User: The target is a phage-related protein.

Target sequence: MAAKERFTLNSQTIWQPDKDLGYSLETTYTKDSTRSQGGTGHFTPMFTVEQFAYTASNVPVAEVTKILQIIGKGKSFTLHAFSPYYGEWRNALFYVGKGNLSIGVLSEDQKTISSLTFNMQGVKPL

Starting minibinder: MNLKYLRMILRQQRKLGVSGVELIALENMVRYAQEQTEKNGLADETAVEIAYYVVEDYKKRFQ

Predicted complex (target, then binder):
């Protein structure tokens, strides 16, 4: 029997989260009830993206560094994860927005970080 | 493509008198990309990438 696939970022296997990645569908509404003078139309986009939540405890420093160098540059990256929406493991572009990353404390022996938590938002609407 | 370049294209399209759905789409793409850089701290290229897909999705749903 095949084992569960491992999560990767940019095709690199990362330290696996304490449990599976958390999953949610995020629908964004931009309601603009105010039209500009002159009748210029504005798009009011409503779209849904996937969100994956990563949580890990006592992560080796080198593994935290590896992940941060991928997610911390303000650039999109490819996540390999199981999508409940599509019912399959797939690769898709994600990003980590401002305020969606939290890092715990360095251990006394300086080998681990107590926690690493971040949320990944999908680039392409579903 | 980055946000500065995208704004330059928009300015040039307006100067040439271009109008219609494609101009409105370009205006919304610039607006949304600006919001992404400000709200999420993303690199300009990534913000434009996100804005492109959002605008394309919107256009597709209303064709």
């Amino acid at each position: 029997m095949a084992a569960k696939e491992r999560f990767t970022l940019n095709s690199q296997t990362i330290w696996q989260p304490d449990k599976d990645l958390g999953y949610s569908l995020e629908t964004t509404y931009t309601k603009d009830s105010t039209r500009s003078q002159g009748g210029t139309g504005h798009f009011t986009p409503m779209f849904t993206v996937e969100q994956f939540a990563y949580t890990a405890s006592n992560v080796p420093v080198a593994e935290v560094t590896k992940i941060l160098q991928i997610i911390g540059k303000g650039k999109s990256f490819t996540l390999h994860a199981f999508s409940p929406y599509y019912g399959e493991w797939r690769n898709a572009l994600f990003y980590v927005g401002k305020g969606n990353l939290s890092i715990g404390v360095l251990s006394e022996d300086q080998k681990t970080i107590s926690s690493l938590t971040f949320n990944m938002q999908g680039v392409k609407p579903l | 493509m980055n946000l500065k370049y995208l704004r330059m294209i928009l300015r040039q399209q307006r100067k040439l008198g271009v109008s219609g759905v494609e101009l409105i789409a370009l205006e919304n793409m610039v607006r949304y990309a600006q919001e992404q850089t400000e709200k999420n701290g993303l690199a300009d290229e990534t913000a434009v990438e996100i804005a492109y897909y959002v605008v394309e999705d919107y256009k597709k749903r209303f064709q």

Expert: All structures here are modelled, so every effect on binding is a prediction rather than a measurement.

User: My colleague thinks the binder variant with E49K and R61F binds more poorly than its parent, the starting design. Is that true?

Expert: Yes, it is predicted to bind more poorly. In the parent, Glu49 hydrogen-bonds to target Ser76 and rests against Val123, while binder Arg61 bonds to the backbone of target Met46. The variant cannot be placed reliably on the target. Reversing one charge and removing another may disrupt these polar links, but neither replacement can be blamed alone.

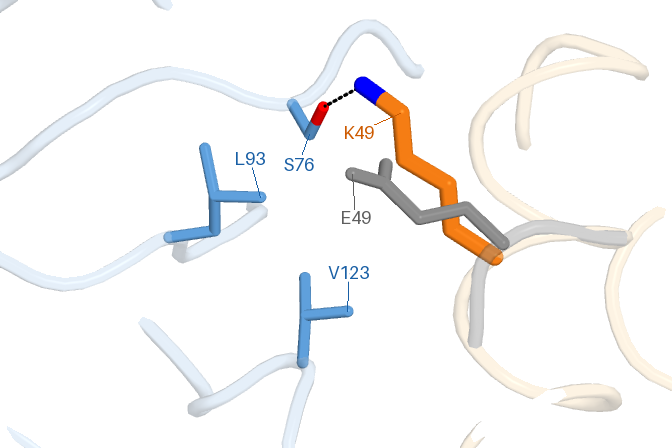
E49K is shown with the old side chain in gray, the new one in orange, and target Ser76, Leu93 and Val123 in blue. Throughout, dashed lines are the polar contacts of just the one model drawn; the text counts only contacts that most of the models share.

User: Does V55Y improve binding?

Expert: No, the prediction is roughly neutral, so the parent stays. Val55, in the binder's third helix, lies against target Phe43, whereas the tyrosine finds no lasting partner. Elsewhere, binder Gln36 gains a hydrogen bond to target Tyr95 and binder Thr46 loses its bond to the target's Ser76 backbone, so gains and losses may cancel.

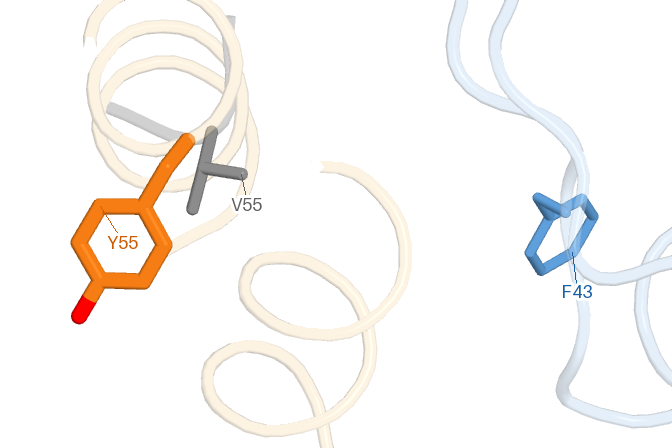
V55Y is shown beside target Phe43.

User: Does A25S strengthen or weaken the complex?

Expert: It strengthens the modelled complex, and this variant becomes the parent. Ala25, in the binder's second helix, touches target Phe43, but the more polar serine makes no steady contact, and binder Ile24 and Asn28 also leave that ring. Meanwhile, binder Tyr32, Ala43 and Thr46 gain contact with target Thr28, Lys75 and Tyr95, respectively. The benefit may therefore be indirect.

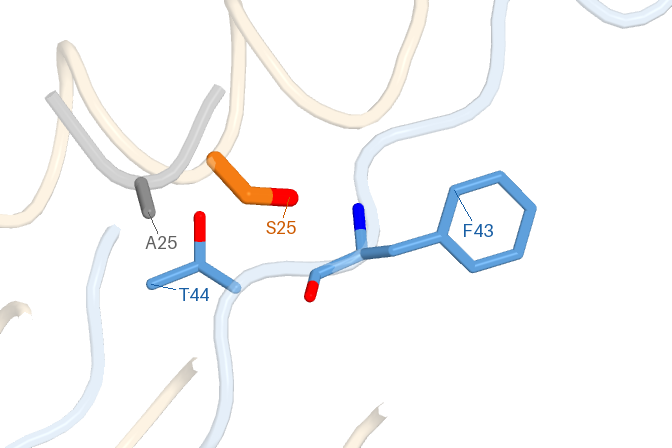
A25S is shown near target Phe43 and Thr44, with the old binder laid onto the new pose.

User: Would Q36H bind any differently from this new parent?

Expert: Yes, it is expected to bind more weakly. Gln36, in the second helix, hydrogen-bonds to target Tyr95, which histidine only grazes. The shorter, stiffer side chain probably cannot put a polar atom where glutamine does.

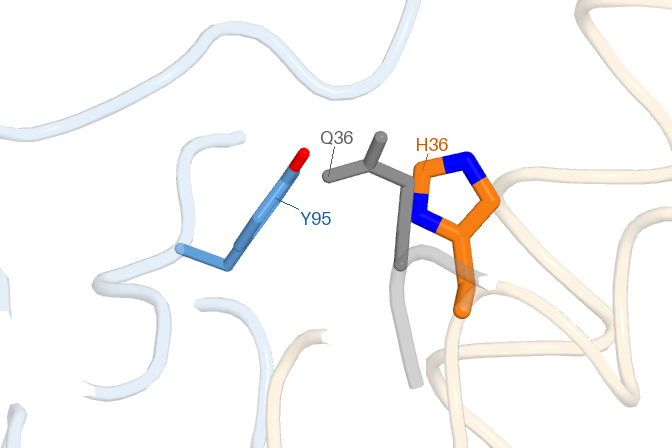
Q36H is shown beside target Tyr95.

User: Is my colleague justified in thinking that V21F with E45Q binds less well than the parent?

Expert: Yes, predicted binding falls. Binder position 21, in a loop, has no stable target contact as valine or phenylalanine. Glu45, in the third helix, brushes target Lys75, while glutamine loses that touch, and the binder shifts. A lost charge attraction could contribute, but such sparse contacts explain little.

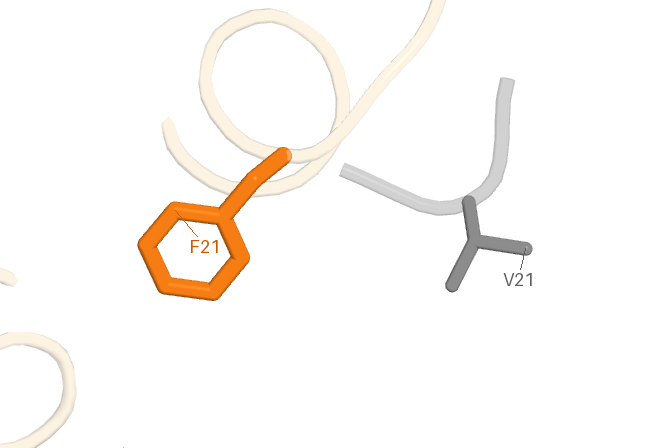
V21F is shown with no target residue close enough to draw.

User: Does Y32K with E45Y improve binding?

Expert: No, it makes predicted binding far worse. Tyr32, in the second helix, sits against target Thr28 and Phe47, and binder Glu45 lightly touches target Lys75. The variant has no dependable bound arrangement. Trading an aromatic ring for a charge beside target Phe47 is a plausible cause, though E45Y may share the blame.

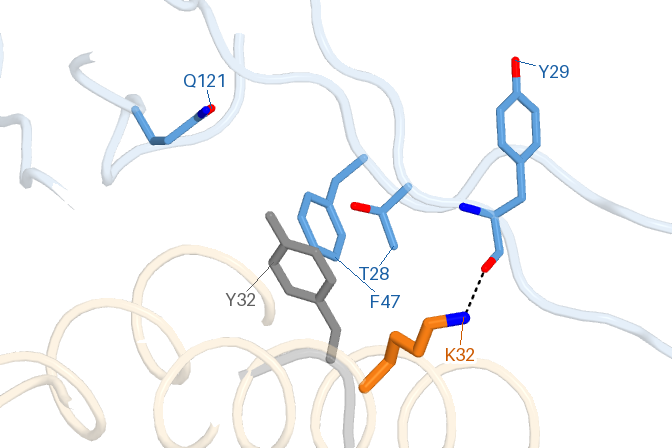
Y32K is shown with target Thr28, Tyr29, Phe47 and Gln121.

User: Do N28L and K39R together strengthen or weaken the complex?

Expert: They weaken it in the prediction. Both lie in the second helix. Asn28 rests on target Thr30, whereas leucine only skims target Asp32 and Pro45. Binder position 39 stays at the fringe of target Lys98 with either side chain. The binder moves, and its Tyr32 leaves target Thr28. Leucine may suit this largely polar patch poorly, but its effect is not isolated.

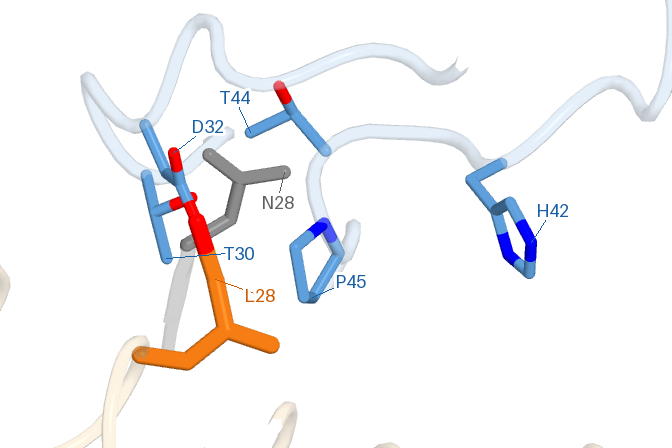
N28L is shown with target Thr30, Asp32, His42, Thr44 and Pro45.

User: Would D57E make any difference to binding?

Expert: Yes, computed binding is weaker. Aspartate and glutamate at this third-helix position both lie against target Pro125, but in the variant binder Val54 loses that proline, while binder Arg61 gains contact with target Met46. The charge is unchanged, so the extra length may disturb the local fit.

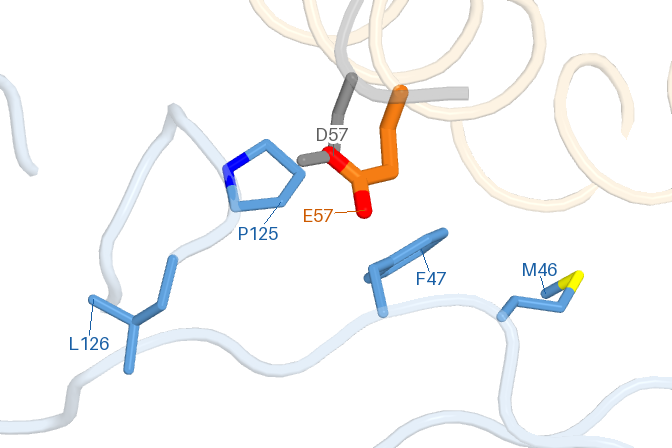
D57E is shown with target Met46, Phe47, Pro125 and Leu126.

User: My colleague expects E49L to bind more poorly than the parent. What is your view?

Expert: Predicted binding is comparable, and the parent keeps Glu49. Its hydrogen bond to target Ser76 gives way to glancing leucine contacts with target Ser76, Leu93 and Val123. A little hydrophobic contact on these strands may offset the lost bond.

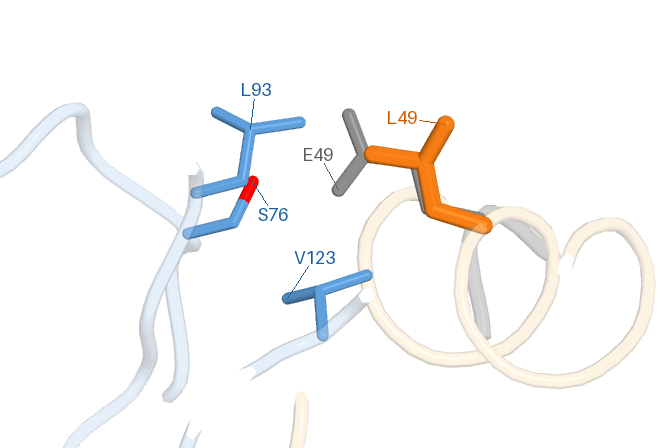
E49L is shown with target Ser76, Leu93 and Val123.

User: Does K39Y with N40F improve binding?

Expert: No, the predicted loss is large. Binder Lys39 hardly reaches target Lys98, but Asn40, at the end of the second helix, fits against target Tyr95 and Gly97 and forms a backbone-to-backbone hydrogen bond with Lys98. No trustworthy pose emerges for the variant. A bulky ring may keep the backbones apart, although the two replacements cannot be separated.

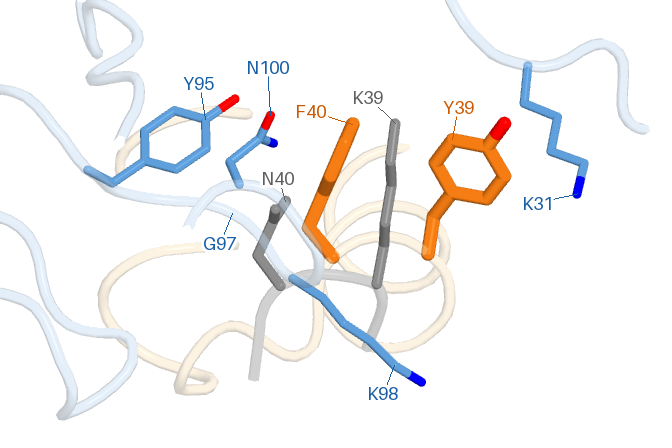
N40F and K39Y are shown with target Lys31, Tyr95, Gly97, Lys98 and Asn100.

User: Does L42Y strengthen or weaken the complex?

Expert: It is predicted to weaken it greatly. Leu42, in the loop between the binder's second and third helices, nestles against target Tyr95. With tyrosine there, the binder's placement becomes uncertain. The site may lack room for a long, rigid ring.

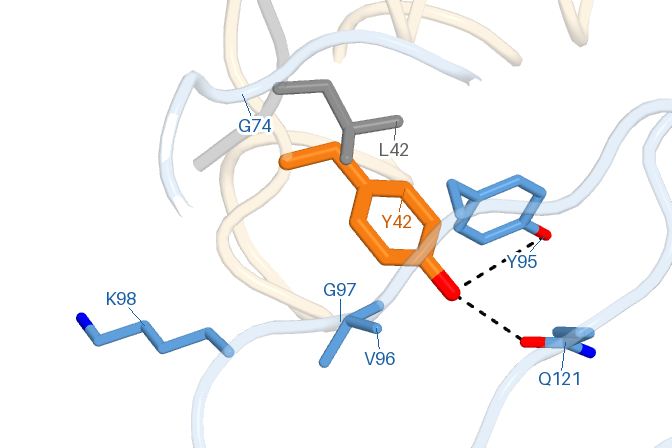
L42Y is shown with target residues including Gly74, Tyr95, Val96 and Gly97.

User: Would E38D with E49N bind any differently from the parent?

Expert: Yes, more weakly, by prediction. Both replacements shorten a side chain. Asp38, in the second helix, loses glutamate's faint contact with target Lys98. Binder Asn49 loses the hydrogen bond to target Ser76 and only brushes Leu93 and Val123. The binder also shifts, drawing its Asn40 away from target Tyr95 and Gly97. Unlike leucine, asparagine may offer little in return for the bond, though E38D could matter too.

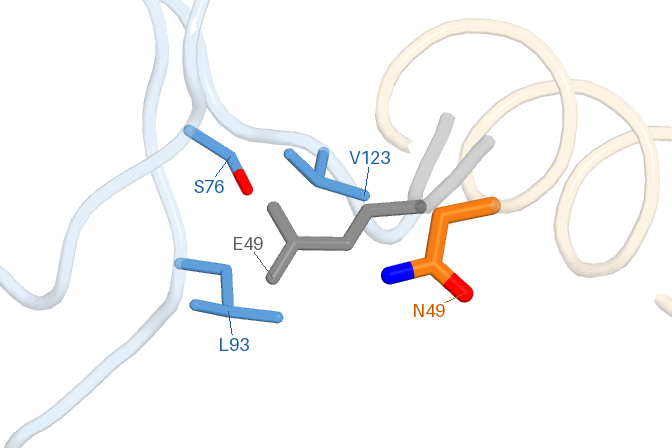
E49N is shown with target Ser76, Leu93 and Val123.

User: Is it true, as my colleague suspects, that I24S with L42F binds more poorly?

Expert: Yes, far more poorly in the prediction. Ile24, in the second helix, has no persistent target contact in the parent, whereas binder Leu42 leans on target Tyr95. The variant finds no convincing position. The resemblance to L42Y suggests trouble with a ring at position 42, without clearing I24S.

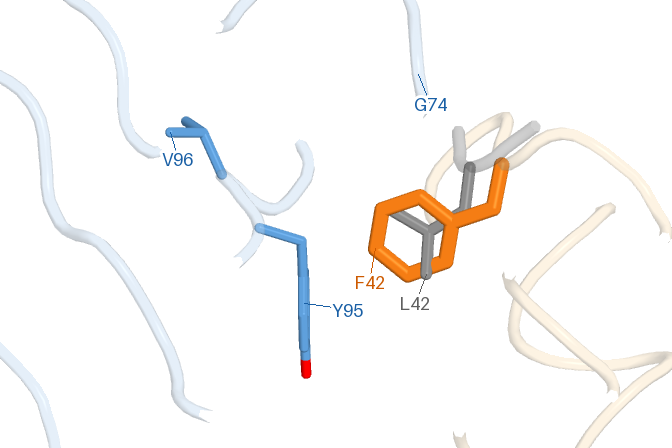
L42F is shown with target Gly74, Tyr95 and Val96.

User: Does Q36Y with V54A improve binding?

Expert: No, modelled binding worsens. Binder position 36 exchanges its hydrogen bond to target Tyr95 for a slight touch on Phe47. In the third helix, Val54 spans target Phe47 and Pro125, but the smaller alanine keeps only Phe47. The pose shifts as well. Either loss could matter, and the first echoes Q36H.

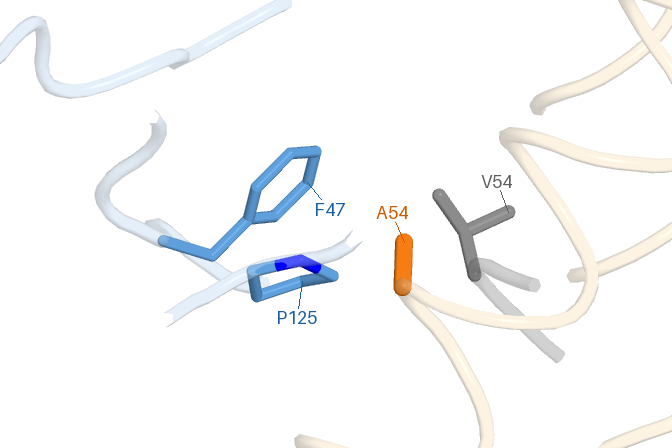
V54A is shown with target Phe47 and Pro125.

User: Does L42M strengthen or weaken the complex?

Expert: It sharply weakens the predicted complex. The parent's Leu42 sits on target Tyr95, while the methionine variant has no reliable pose. Methionine is hydrophobic and similar in size, so leucine's branched shape seems to be what matters, which would also fit the aromatic replacements.

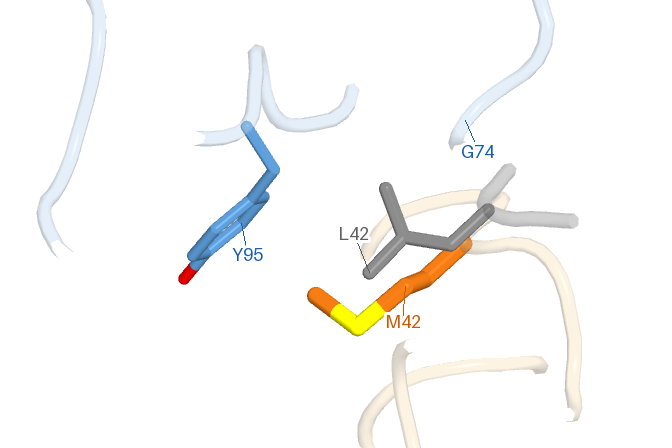
L42M is shown with target Gly74 and Tyr95.

User: Would Y58I change how well the binder holds the target?

Expert: Yes, a weaker hold is expected. Both side chains at this third-helix position meet target Pro45, but the binder moves, separating its Tyr32 from target Thr28 and its Asn40 and Thr46 from target Tyr95. The broad ring may help set the binder's orientation, though the local contact alone does not explain the result.

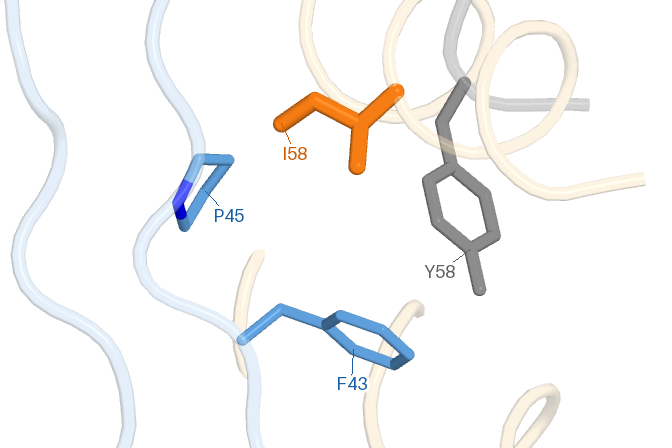
Y58I is shown with target Phe43 and Pro45.

User: My colleague believes T46Q with I50Y binds less well than the parent. Do you agree?

Expert: Yes, predicted binding is much worse. In the third helix, Thr46 hydrogen-bonds to the backbone of target Gly74 and Ser76, and both it and binder Ile50 press on target Tyr95. How the variant would sit is unresolved. Both new side chains are larger, and either may crowd this close-fitting patch.

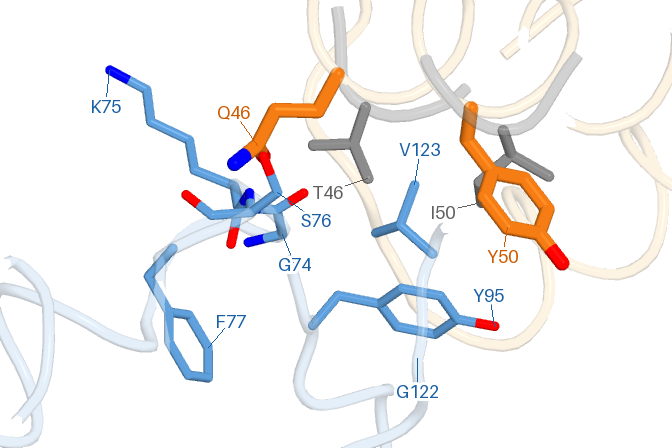
T46Q and I50Y are shown on the earlier design's pose, with target residues including Gly74, Ser76, Tyr95 and Val123.

User: Does V48S with E49L improve binding?

Expert: Yes, the predicted gain is large, and both replacements are kept. Binder position 49 gives up its hydrogen bond to target Ser76, and the leucine settles against target Leu93, a good hydrophobic match. Position 48, also in the third helix, has no steady target contact as valine or serine. The binder repositions, so that its Glu22 hydrogen-bonds to target His42, its Ile24 meets the same histidine, and its Ser25 reaches target Phe43. Some contacts go, including that of binder Ile50 with target Tyr95.

Since E49L alone is about neutral, V48S makes the difference when Leu49 is present. It may alter how the binder's helices sit together, but the contacts do not show how, and its effect without Leu49 is unknown.

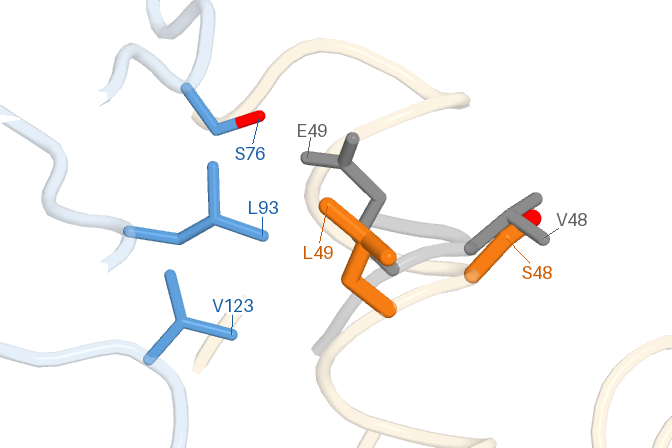
E49L and V48S are shown with target Ser76, Leu93 and Val123.

User: Which design is best overall?

Expert: The variant carrying A25S, V48S and E49L. It is predicted to bind far better than the starting design, and its interface is modelled with confidence.

Final sequence: MNLKYLRMILRQQRKLGVSGVELISLENMVRYAQEQTEKNGLADETASLIAYYVVEDYKKRFQ

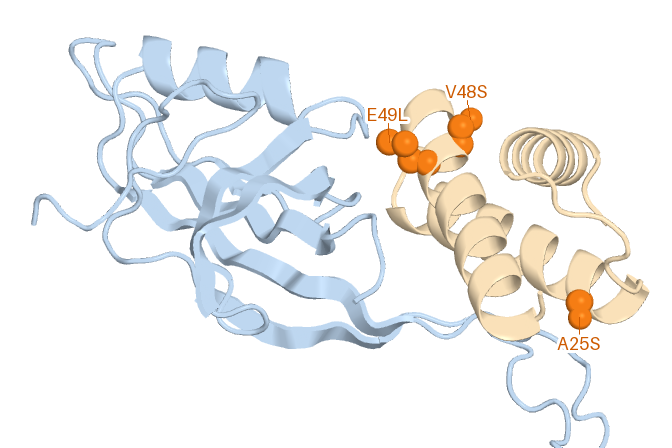
The whole final complex is shown with the target in pale blue, the binder in pale orange, and side chains that differ from the start as orange spheres.

User: What does this target want from a binder?

Expert: The predictions favor a close fit around target Tyr95, supplied by a compact Asn40, a branched Leu42 and a small, polar Thr46. Hydrogen bonds to the target's backbone frame this patch, running from binder Asn40 to Lys98, from binder Ala43 to Gly74, and from binder Thr46 to Gly74 and Ser76. Nearby, target Leu93 suits a leucine at binder position 49, accompanied by serine at 48.

They also favor aromatic and hydrophobic cover for the target's phenylalanines, with binder Tyr32 and Val54 on Phe47, and binder Met29, Val54, Tyr58 and Phe62 on Phe43. Polar partners complete the final interface: binder Glu22 bonds to target His42, binder Arg31 forms a salt bridge with target Asp32, and binder Glu35 and Gln36 bond to the target loop from Tyr29 to Lys31.

On the binder, the predictions argue most clearly against replacing Leu42, even with methionine, and also against histidine at 36, glutamate at 57 and isoleucine at 58. Bulkier residues at 40, 46 and 50 and lysine at 32 also look best avoided, though that evidence comes from paired replacements.